# Side-chain replacements in a minibinder against a bacterial nucleotidyltransferase domain

The target is a bacterial polymerase beta nucleotidyltransferase domain-containing protein, and the sequence used may represent just one domain of it. The site spans helices, strands and loops, with acidic side chains lying among aromatic and aliphatic ones.

Target sequence: MAQRPRALHLEAARQRLEEREQTVLNRNAKLQQQANEEANAMVALIARNYNPRRIYQWGSLLRPGAFKPYSDIDIAIEGVTDAERFFGLLGEVQTLSRFPLDIVQLEKIAPEYADDIRRHGKIVYERE

Starting minibinder, 64 residues: MTEEEEEEEEVEIAERQMRRAKKYYKDKADLKAVLRYRLKAVNKKLKNPENRKYLKEVFEELMK

The predicted pose of the binder on its target:
């Protein structure tokens, strides 16, 4: 039986949806690459200027395809516990990124969250 | 995207990060320091006083 004209319109609509989905995937992949580059620059600056013991990345940036518009760059730091130094660190790295930054001091957050980051995060810098 | 839309997104991001900080930080002094820093940073980007007022209310809620 011949297809009805409405079925042809539905197929065209599906094709447009697929094209829009691919456009979103491509945009998100570019954003994730840019966020990775900025995170790397932040890690290098922190390691150079603040001598931390360790820096971890965690969150959506570690998972391909999980980083979305307005996702945070999530970083955890061990070995920078002085408040004045830590807020100076935040001010410096803020200039390196157009993405939201969520940087935490592992020593000051609840142990269950710190343990989760140590277990599932990626060590991106370690002293020694 | 308009200046107003950009500012609204900044407010949404700041609120999300402040609420995450409340979840992570158990010491009230540490939480207060982090929240004050985030407010200071975002307020530099805000021109609409209603947005500053809203985020101040979020700060007060989280410090209860």
């Amino acid at each position: 039986m011949a297809q009805r004209p409405r079925a042809l319109h539905l197929e065209a609509a599906r094709q447009r949806l697929e094209e829009r989905e691919q456009t979103v995937l491509n945009r998100n992949a570019k954003l994730q690459q840019q966020a990775n580059e900025e995170a790397n620059a932040m890690v290098a600056l922190i390691a150079r200027n603040y001598n931390p013991r360790r820096i971890y990345q965690w969150g959506s940036l570690l998972r391909p395809g999980a980083f979305k518009p307005y996702s945070d760059i999530d970083i955890a730091i061990e070995g920078v516990t002085d408040a004045e130094r830590f807020f100076g660190l935040l001010g410096e790295v803020q200039t390196l990124s157009r993405f939201p930054l969520d940087i935490v001091q592992l020593e000051k957050i609840a142990p269950e969250y710190a343990d989760d980051i140590r277990r599932h995060g990626k060590i991106v810098y370690e002293r020694e | 995207m308009t200046e107003e839309e950009e500012e609204e997104e900044e407010v949404e991001i700041a609120e999300r990060q402040m609420r995450r900080a409340k979840k992570y930080y158990k010491d009230k002094a540490d939480l207060k320091a982090v929240l004050r820093y985030r407010l200071k940073a975002v307020n530099k980007k805000l021109k609409n006083p209603e947005n500053r007022k809203y985020l101040k209310e979020v700060f007060e809620e989280l410090m209860k």

The binder met the site with two helices and the loop between them. Each mutant was built on the best design so far and compared with it. All structures and binding effects were predicted by computation, and none was measured experimentally.

## Q17R

Q17R brought a large predicted loss and was dropped. Gln17, in the binder's first helix, had hydrogen-bonded to the backbone of target Leu101. With arginine, no reliable bound arrangement emerged. Despite the acidic target residues nearby, the longer, charged side chain may not have fitted where glutamine did.

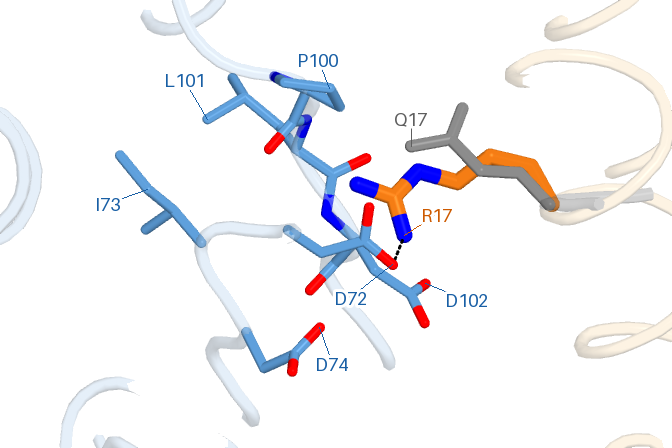
Q17R near target Asp72, Asp74, Leu101 and Asp102, with the old side chain in gray, the new one in orange and target residues in blue. The close-ups each come from a single predicted structure, whose polar contacts are dashed; the description keeps to bonds found in a majority of the models.

## K26P

With K26P, predicted affinity was higher, and this became the best design so far. Lys26, in the binder's loop, had rested against target Ala110. Proline touched both Ala110 and Ile109, while binder Tyr25 gained a hydrogen bond to the backbone of target Gln105. Proline restricts backbone motion and may have steadied the loop in a suitable shape.

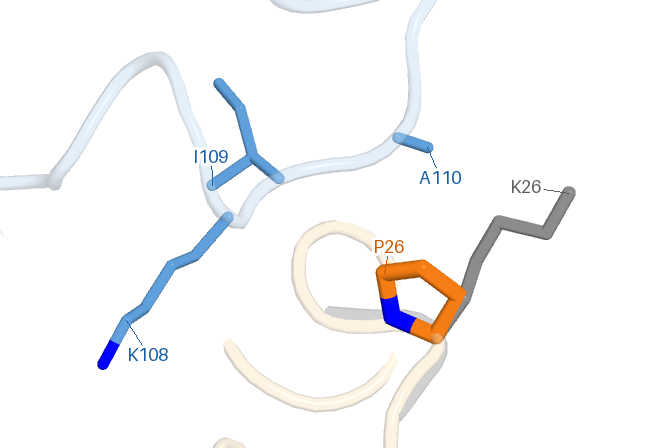
K26P beside target Lys108, Ile109 and Ala110.

## Y25L/A33L

The Y25L/A33L mutant ranked lower and was not kept. In the binder's loop, Leu25 preserved tyrosine's packing against target Lys108 and Ile109 but lost the hydrogen bond to Gln105. In the second helix, Leu33 touched target Phe87, as alanine had. Binder Tyr24 also lost contact with target Val104, and binder Tyr37 its hydrogen bond to the target's Gly91 backbone. Either replacement could have been responsible.

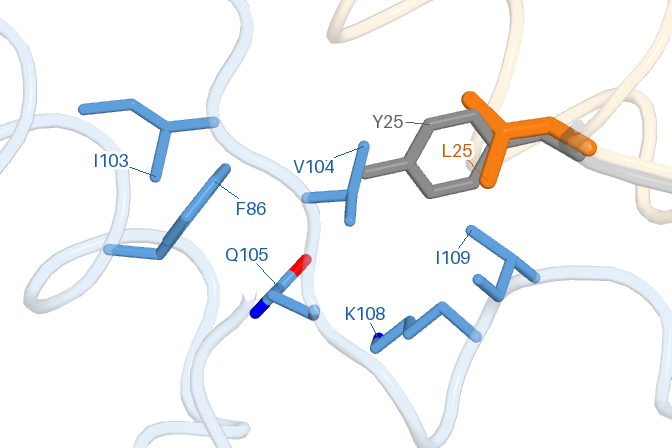
Y25L near target Val104, Gln105, Lys108 and Ile109.

## R38L

R38L was expected to reduce affinity, so arginine stayed. From the binder's second helix, Arg38 had formed a salt bridge with target Asp102 and a hydrogen bond to the Leu101 backbone. Leucine can do neither with its side chain and made no lasting contact. Binder Arg20 also lost its salt bridge to target Asp74, suggesting that the neighboring charge network was disturbed.

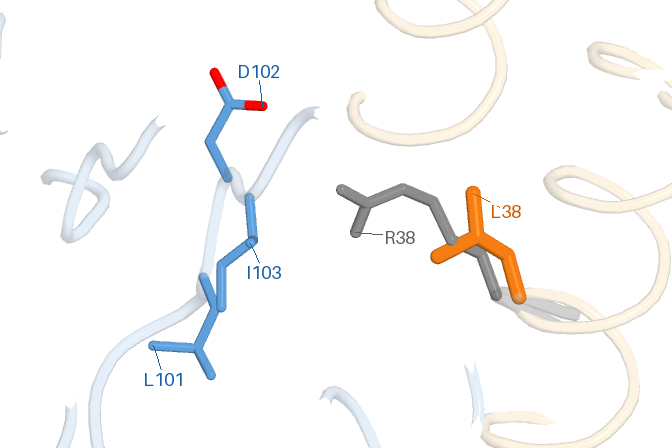
R38L near target Leu101, Asp102 and Ile103.

## R16M

Predicted affinity fell sharply with R16M, which was set aside. Arg16, in the binder's first helix, had paired with target Asp72 and hydrogen-bonded to the backbone of Tyr70. Methionine only grazed Asp72. It offers much of arginine's length without the charge or hydrogen-bond donors, so the polar tip was probably what mattered.

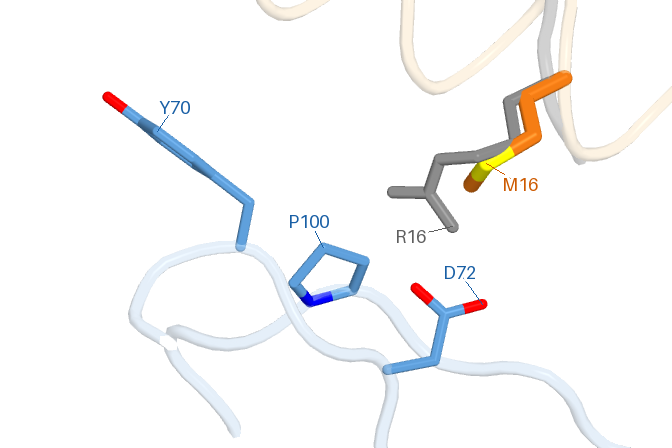
R16M beside target Tyr70, Asp72 and Pro100.

## A33V

A33V was expected to hurt binding and was not adopted. Binder Ala33 had sat against target Phe87, whereas valine only brushed Phe87 and Ala83. Binder Val34 lost its own contact with Phe87, although binder Tyr37 gained a hydrogen bond to the target's Leu90 backbone. The bulkier, branched side chain may have kept the helix from settling against the ring.

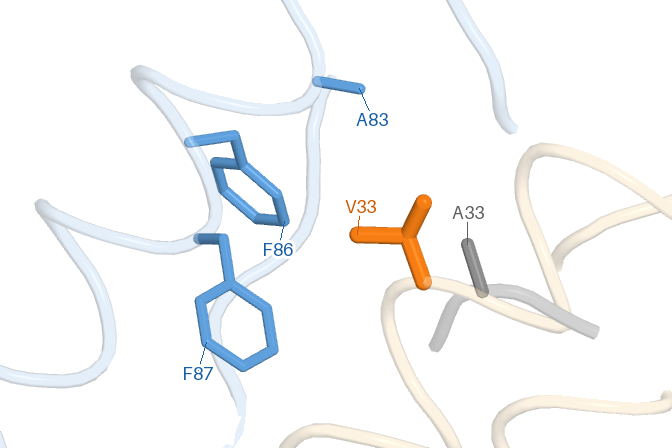
A33V near target Ala83, Phe86 and Phe87.

## Y24F

Y24F gave a predicted gain and joined K26P in the best design so far. At the end of the binder's first helix, phenylalanine kept tyrosine's packing against target Trp58, Val104, Ile109 and Tyr113, along with the backbone hydrogen bond to Ala110. Binder Gln17 gained a hydrogen bond to target Asp72. The tyrosine hydroxyl had shown no partner on the target, so removing it plausibly suited this nonpolar patch.

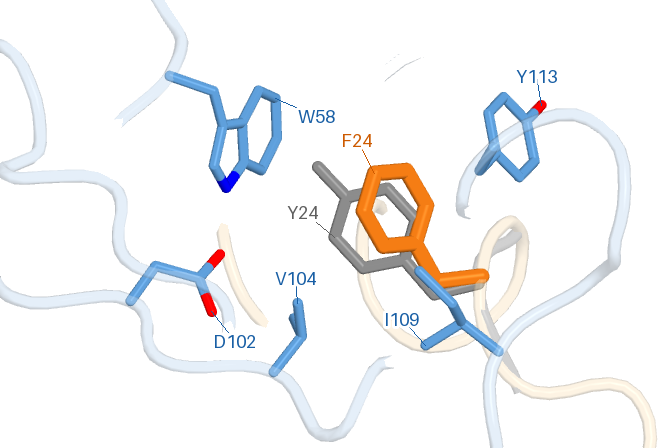
Y24F among target Trp58, Val104, Ile109 and Tyr113.

## K23L/F24W

The combination K23L/F24W lowered predicted affinity and was dropped. Binder Lys23 had lain against target Tyr113, which leucine scarcely reached. Tryptophan kept phenylalanine's contacts and extended to target Ile117, but binder Gln17 and Tyr25 lost their hydrogen bonds to target Asp72 and Gln105, respectively. The larger ring may have shifted the binder, though its effect could not be separated from that of K23L.

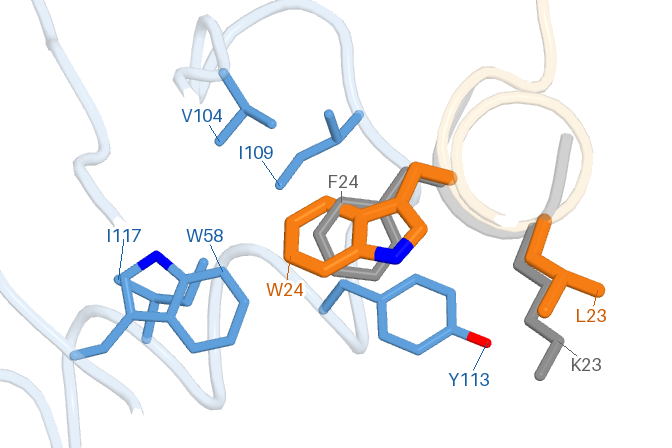
K23L/F24W near target Trp58, Ile109, Tyr113 and Ile117.

## A33G

A33G left predicted affinity about level, and alanine was retained. Without the methyl group, the binder's contact with target Phe87 became faint at this position, while binder Tyr37 gained a hydrogen bond to the target's Leu90 backbone. Together with A33V, this suggested that staying small mattered more here than touching the ring.

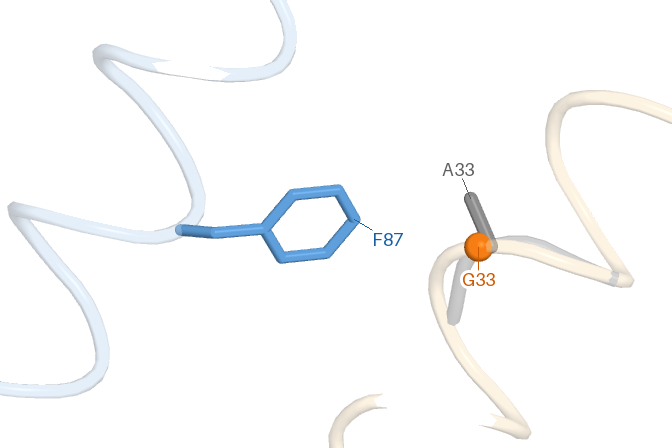
A33G beside target Phe87.

## F24L/V34A

F24L/V34A ranked far lower and was discarded. Binder Leu24 held on to target Ile109, Tyr113 and the Ala110 backbone but no longer reached Trp58 or Val104. In the second helix, Ala34 lost valine's contact with target Phe87. Binder Lys23 left target Tyr113, and hydrogen bonds to the target's Gln105 and Gly91 backbones disappeared, although binder Tyr37 found one with target Gln94. Shrinking both side chains probably loosened the packing, with each one's share unknown.

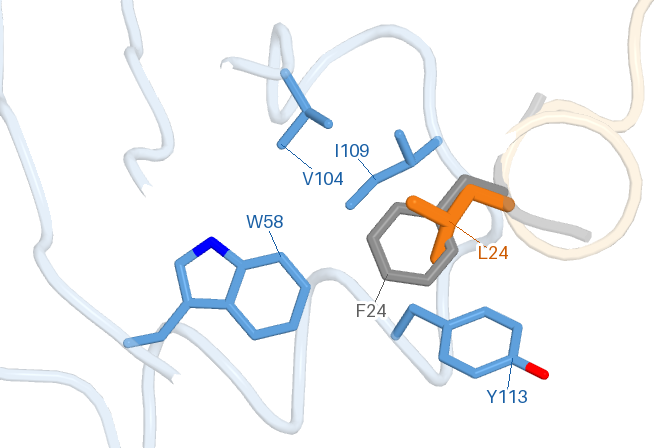
F24L among target Trp58, Val104, Ile109 and Tyr113.

## R16A

R16A was expected to reduce affinity greatly and was not carried forward. Alanine made no persistent contact, giving up the binder arginine's salt bridge to target Asp72 and its hydrogen bond to the Tyr70 backbone. Since both a long and a short nonpolar side chain fared poorly, the missing polar interactions seemed a likelier cause than size.

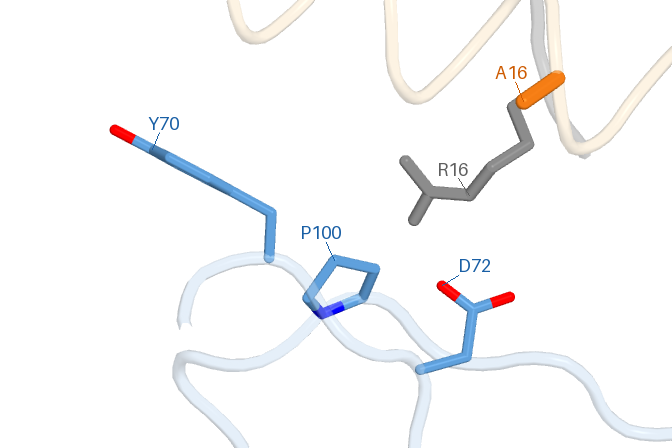
R16A near target Tyr70, Asp72 and Pro100.

## R16L/R20V

A large predicted loss followed R16L/R20V, and both arginines were kept. Binder Arg16 had engaged target Tyr70 and Asp72, while Arg20, a helical turn away, had formed salt bridges with target Asp72, Asp74 and Asp102. The mutant could not be placed on the target with confidence. Facing these carboxylates with hydrocarbon was probably unfavorable, but replacing Arg16 alone had already been costly, so the part played by R20V remained uncertain.

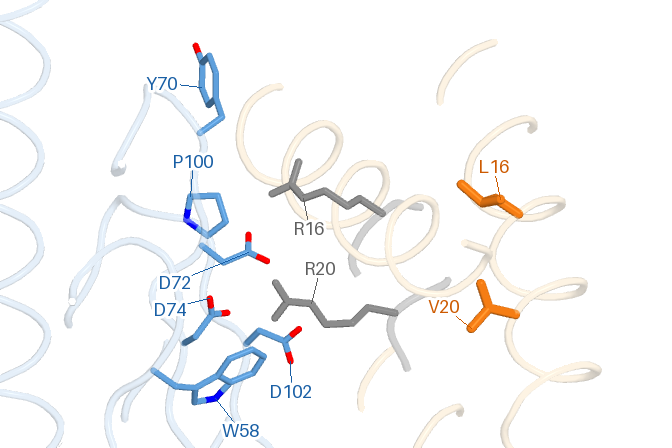
R16L/R20V laid onto the earlier design's pose, near target Tyr70, Asp72, Asp74 and Asp102.

## E9D

The E9D mutant ranked about the same, so the best design so far stood. Early in the binder's first helix, aspartate reproduced glutamate's hydrogen bond and packing with target Tyr70, and binder Arg20 picked up contact with target Trp58. The position apparently tolerated a shorter acidic side chain.

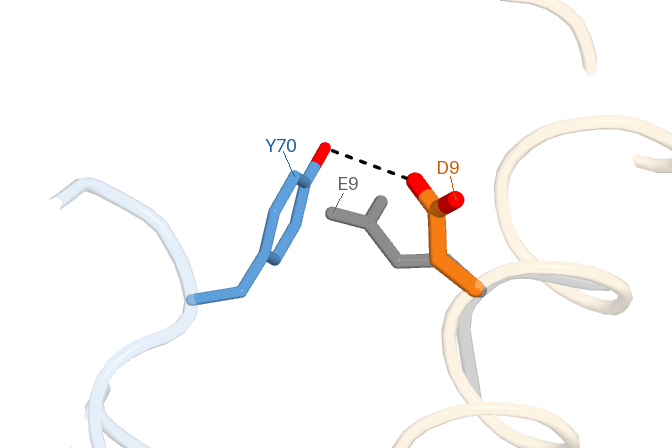
E9D beside target Tyr70.

## F24R

With F24R, predicted affinity was lower, and phenylalanine stayed. Arginine kept most of the ring's contacts and added a salt bridge to target Asp102, but lost Val104. Binder Arg16, Gln17 and Arg20 also gave up polar links to target Tyr70, Asp72 and Asp74, respectively. The new charge may have unsettled the existing network while fitting the nonpolar patch less well.

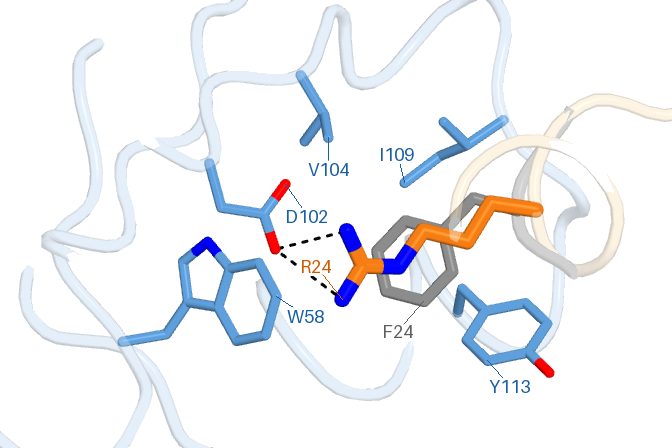
F24R near target Trp58, Asp102, Val104, Ile109 and Tyr113.

## E9S

E9S produced no clear predicted gain or loss and was not adopted. Serine still touched target Tyr70 but lacked glutamate's hydrogen bond, and binder Arg20 again contacted target Trp58. Neither the negative charge nor the hydrogen bond seemed necessary at binder position 9.

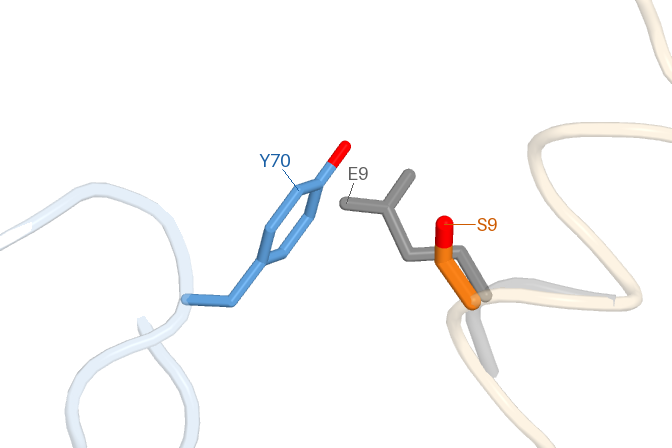
E9S beside target Tyr70.

## E9I/R38K

E9I/R38K was expected to enhance affinity and became the best design so far. Binder Ile9 lay against target Tyr70 without a hydrogen bond, offering a nonpolar surface to the ring. In the preceding design, binder Arg38 had hydrogen-bonded to the target's Leu101 backbone but no longer paired with Asp102; lysine exchanged that hydrogen bond for the salt bridge. Binder Gln17 and Arg20 also gained packing with target Asp102 and Trp58, respectively. Neither replacement was tried alone, so the gain belonged to the pair.

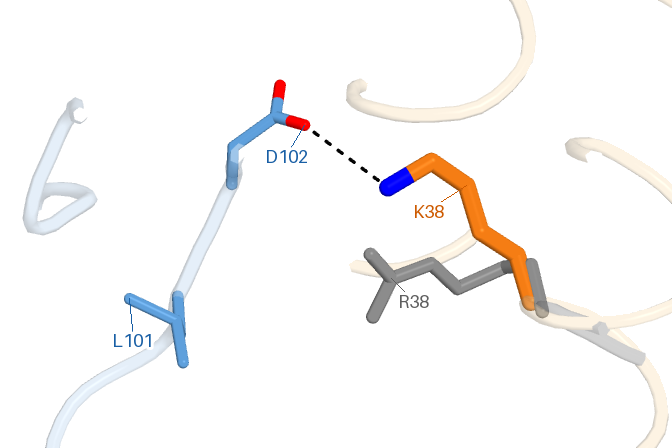
R38K near target Leu101 and Asp102.

## Y37F

Predicted affinity was essentially unchanged by Y37F, and tyrosine was retained. In the binder's second helix, Tyr37 had packed against target Phe87 and Leu90 and hydrogen-bonded to the Leu90 and Gly91 backbones. Phenylalanine lost those bonds but packed against Phe87, Leu90 and Gly91, suggesting that the ring supplied most of this position's contribution.

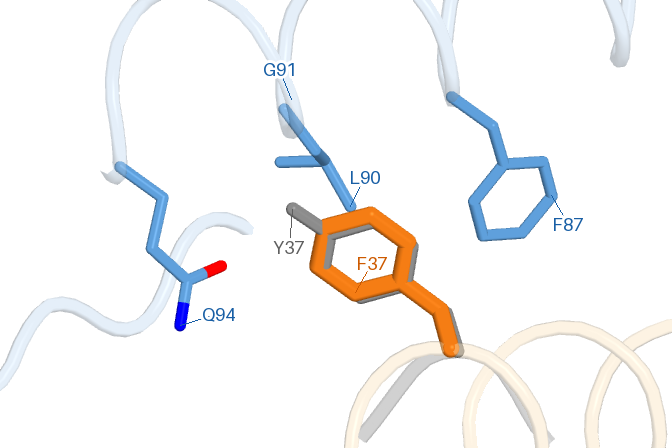
Y37F near target Phe87, Leu90, Gly91 and Gln94.

## The resulting design

The best design overall carried E9I/Y24F/K26P/R38K. It ranked far above the starting minibinder, and its interface was predicted with confidence.

Final sequence: MTEEEEEEIEVEIAERQMRRAKKFYPDKADLKAVLRYKLKAVNKKLKNPENRKYLKEVFEELMK

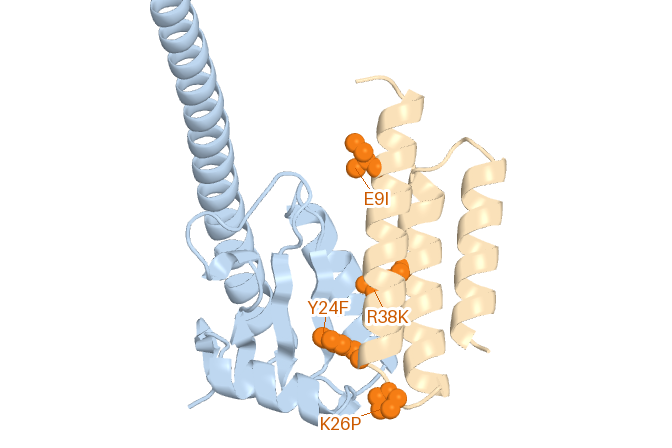
The whole final complex, with the target in pale blue, the binder in pale orange and side chains that differ from the start as orange spheres.

## What this target wants from a binder

The predictions favored positive charge facing the target's Asp72, Asp74 and Asp102. Binder Arg16 had the clearest support, and Arg20 bridged the cluster, though it was never replaced alone. Position 38 suited lysine or arginine. Between the first helix's arginines, the models preferred neutral, polar Gln17.

For the target patch of Trp58, Val104, Ile109 and Tyr113, they favored phenylalanine at binder position 24. Proline at 26 suited the adjoining loop, where Tyr25 lay against target Lys108 and Ile109. Around target Phe87, the preferred arrangement was alanine or glycine at binder position 33 and an aromatic ring at 37, with Val34 adding contact. Position 9, beside target Tyr70, accepted acidic, small polar and, together with R38K, nonpolar side chains.

The predictions argued against nonpolar replacements at binder positions 16 and 38, arginine at 17 or 24, and added bulk at 33. Leucine at 23, 24 or 25, tryptophan at 24, valine at 20 and alanine at 34 also warranted caution, although each was seen only alongside another replacement.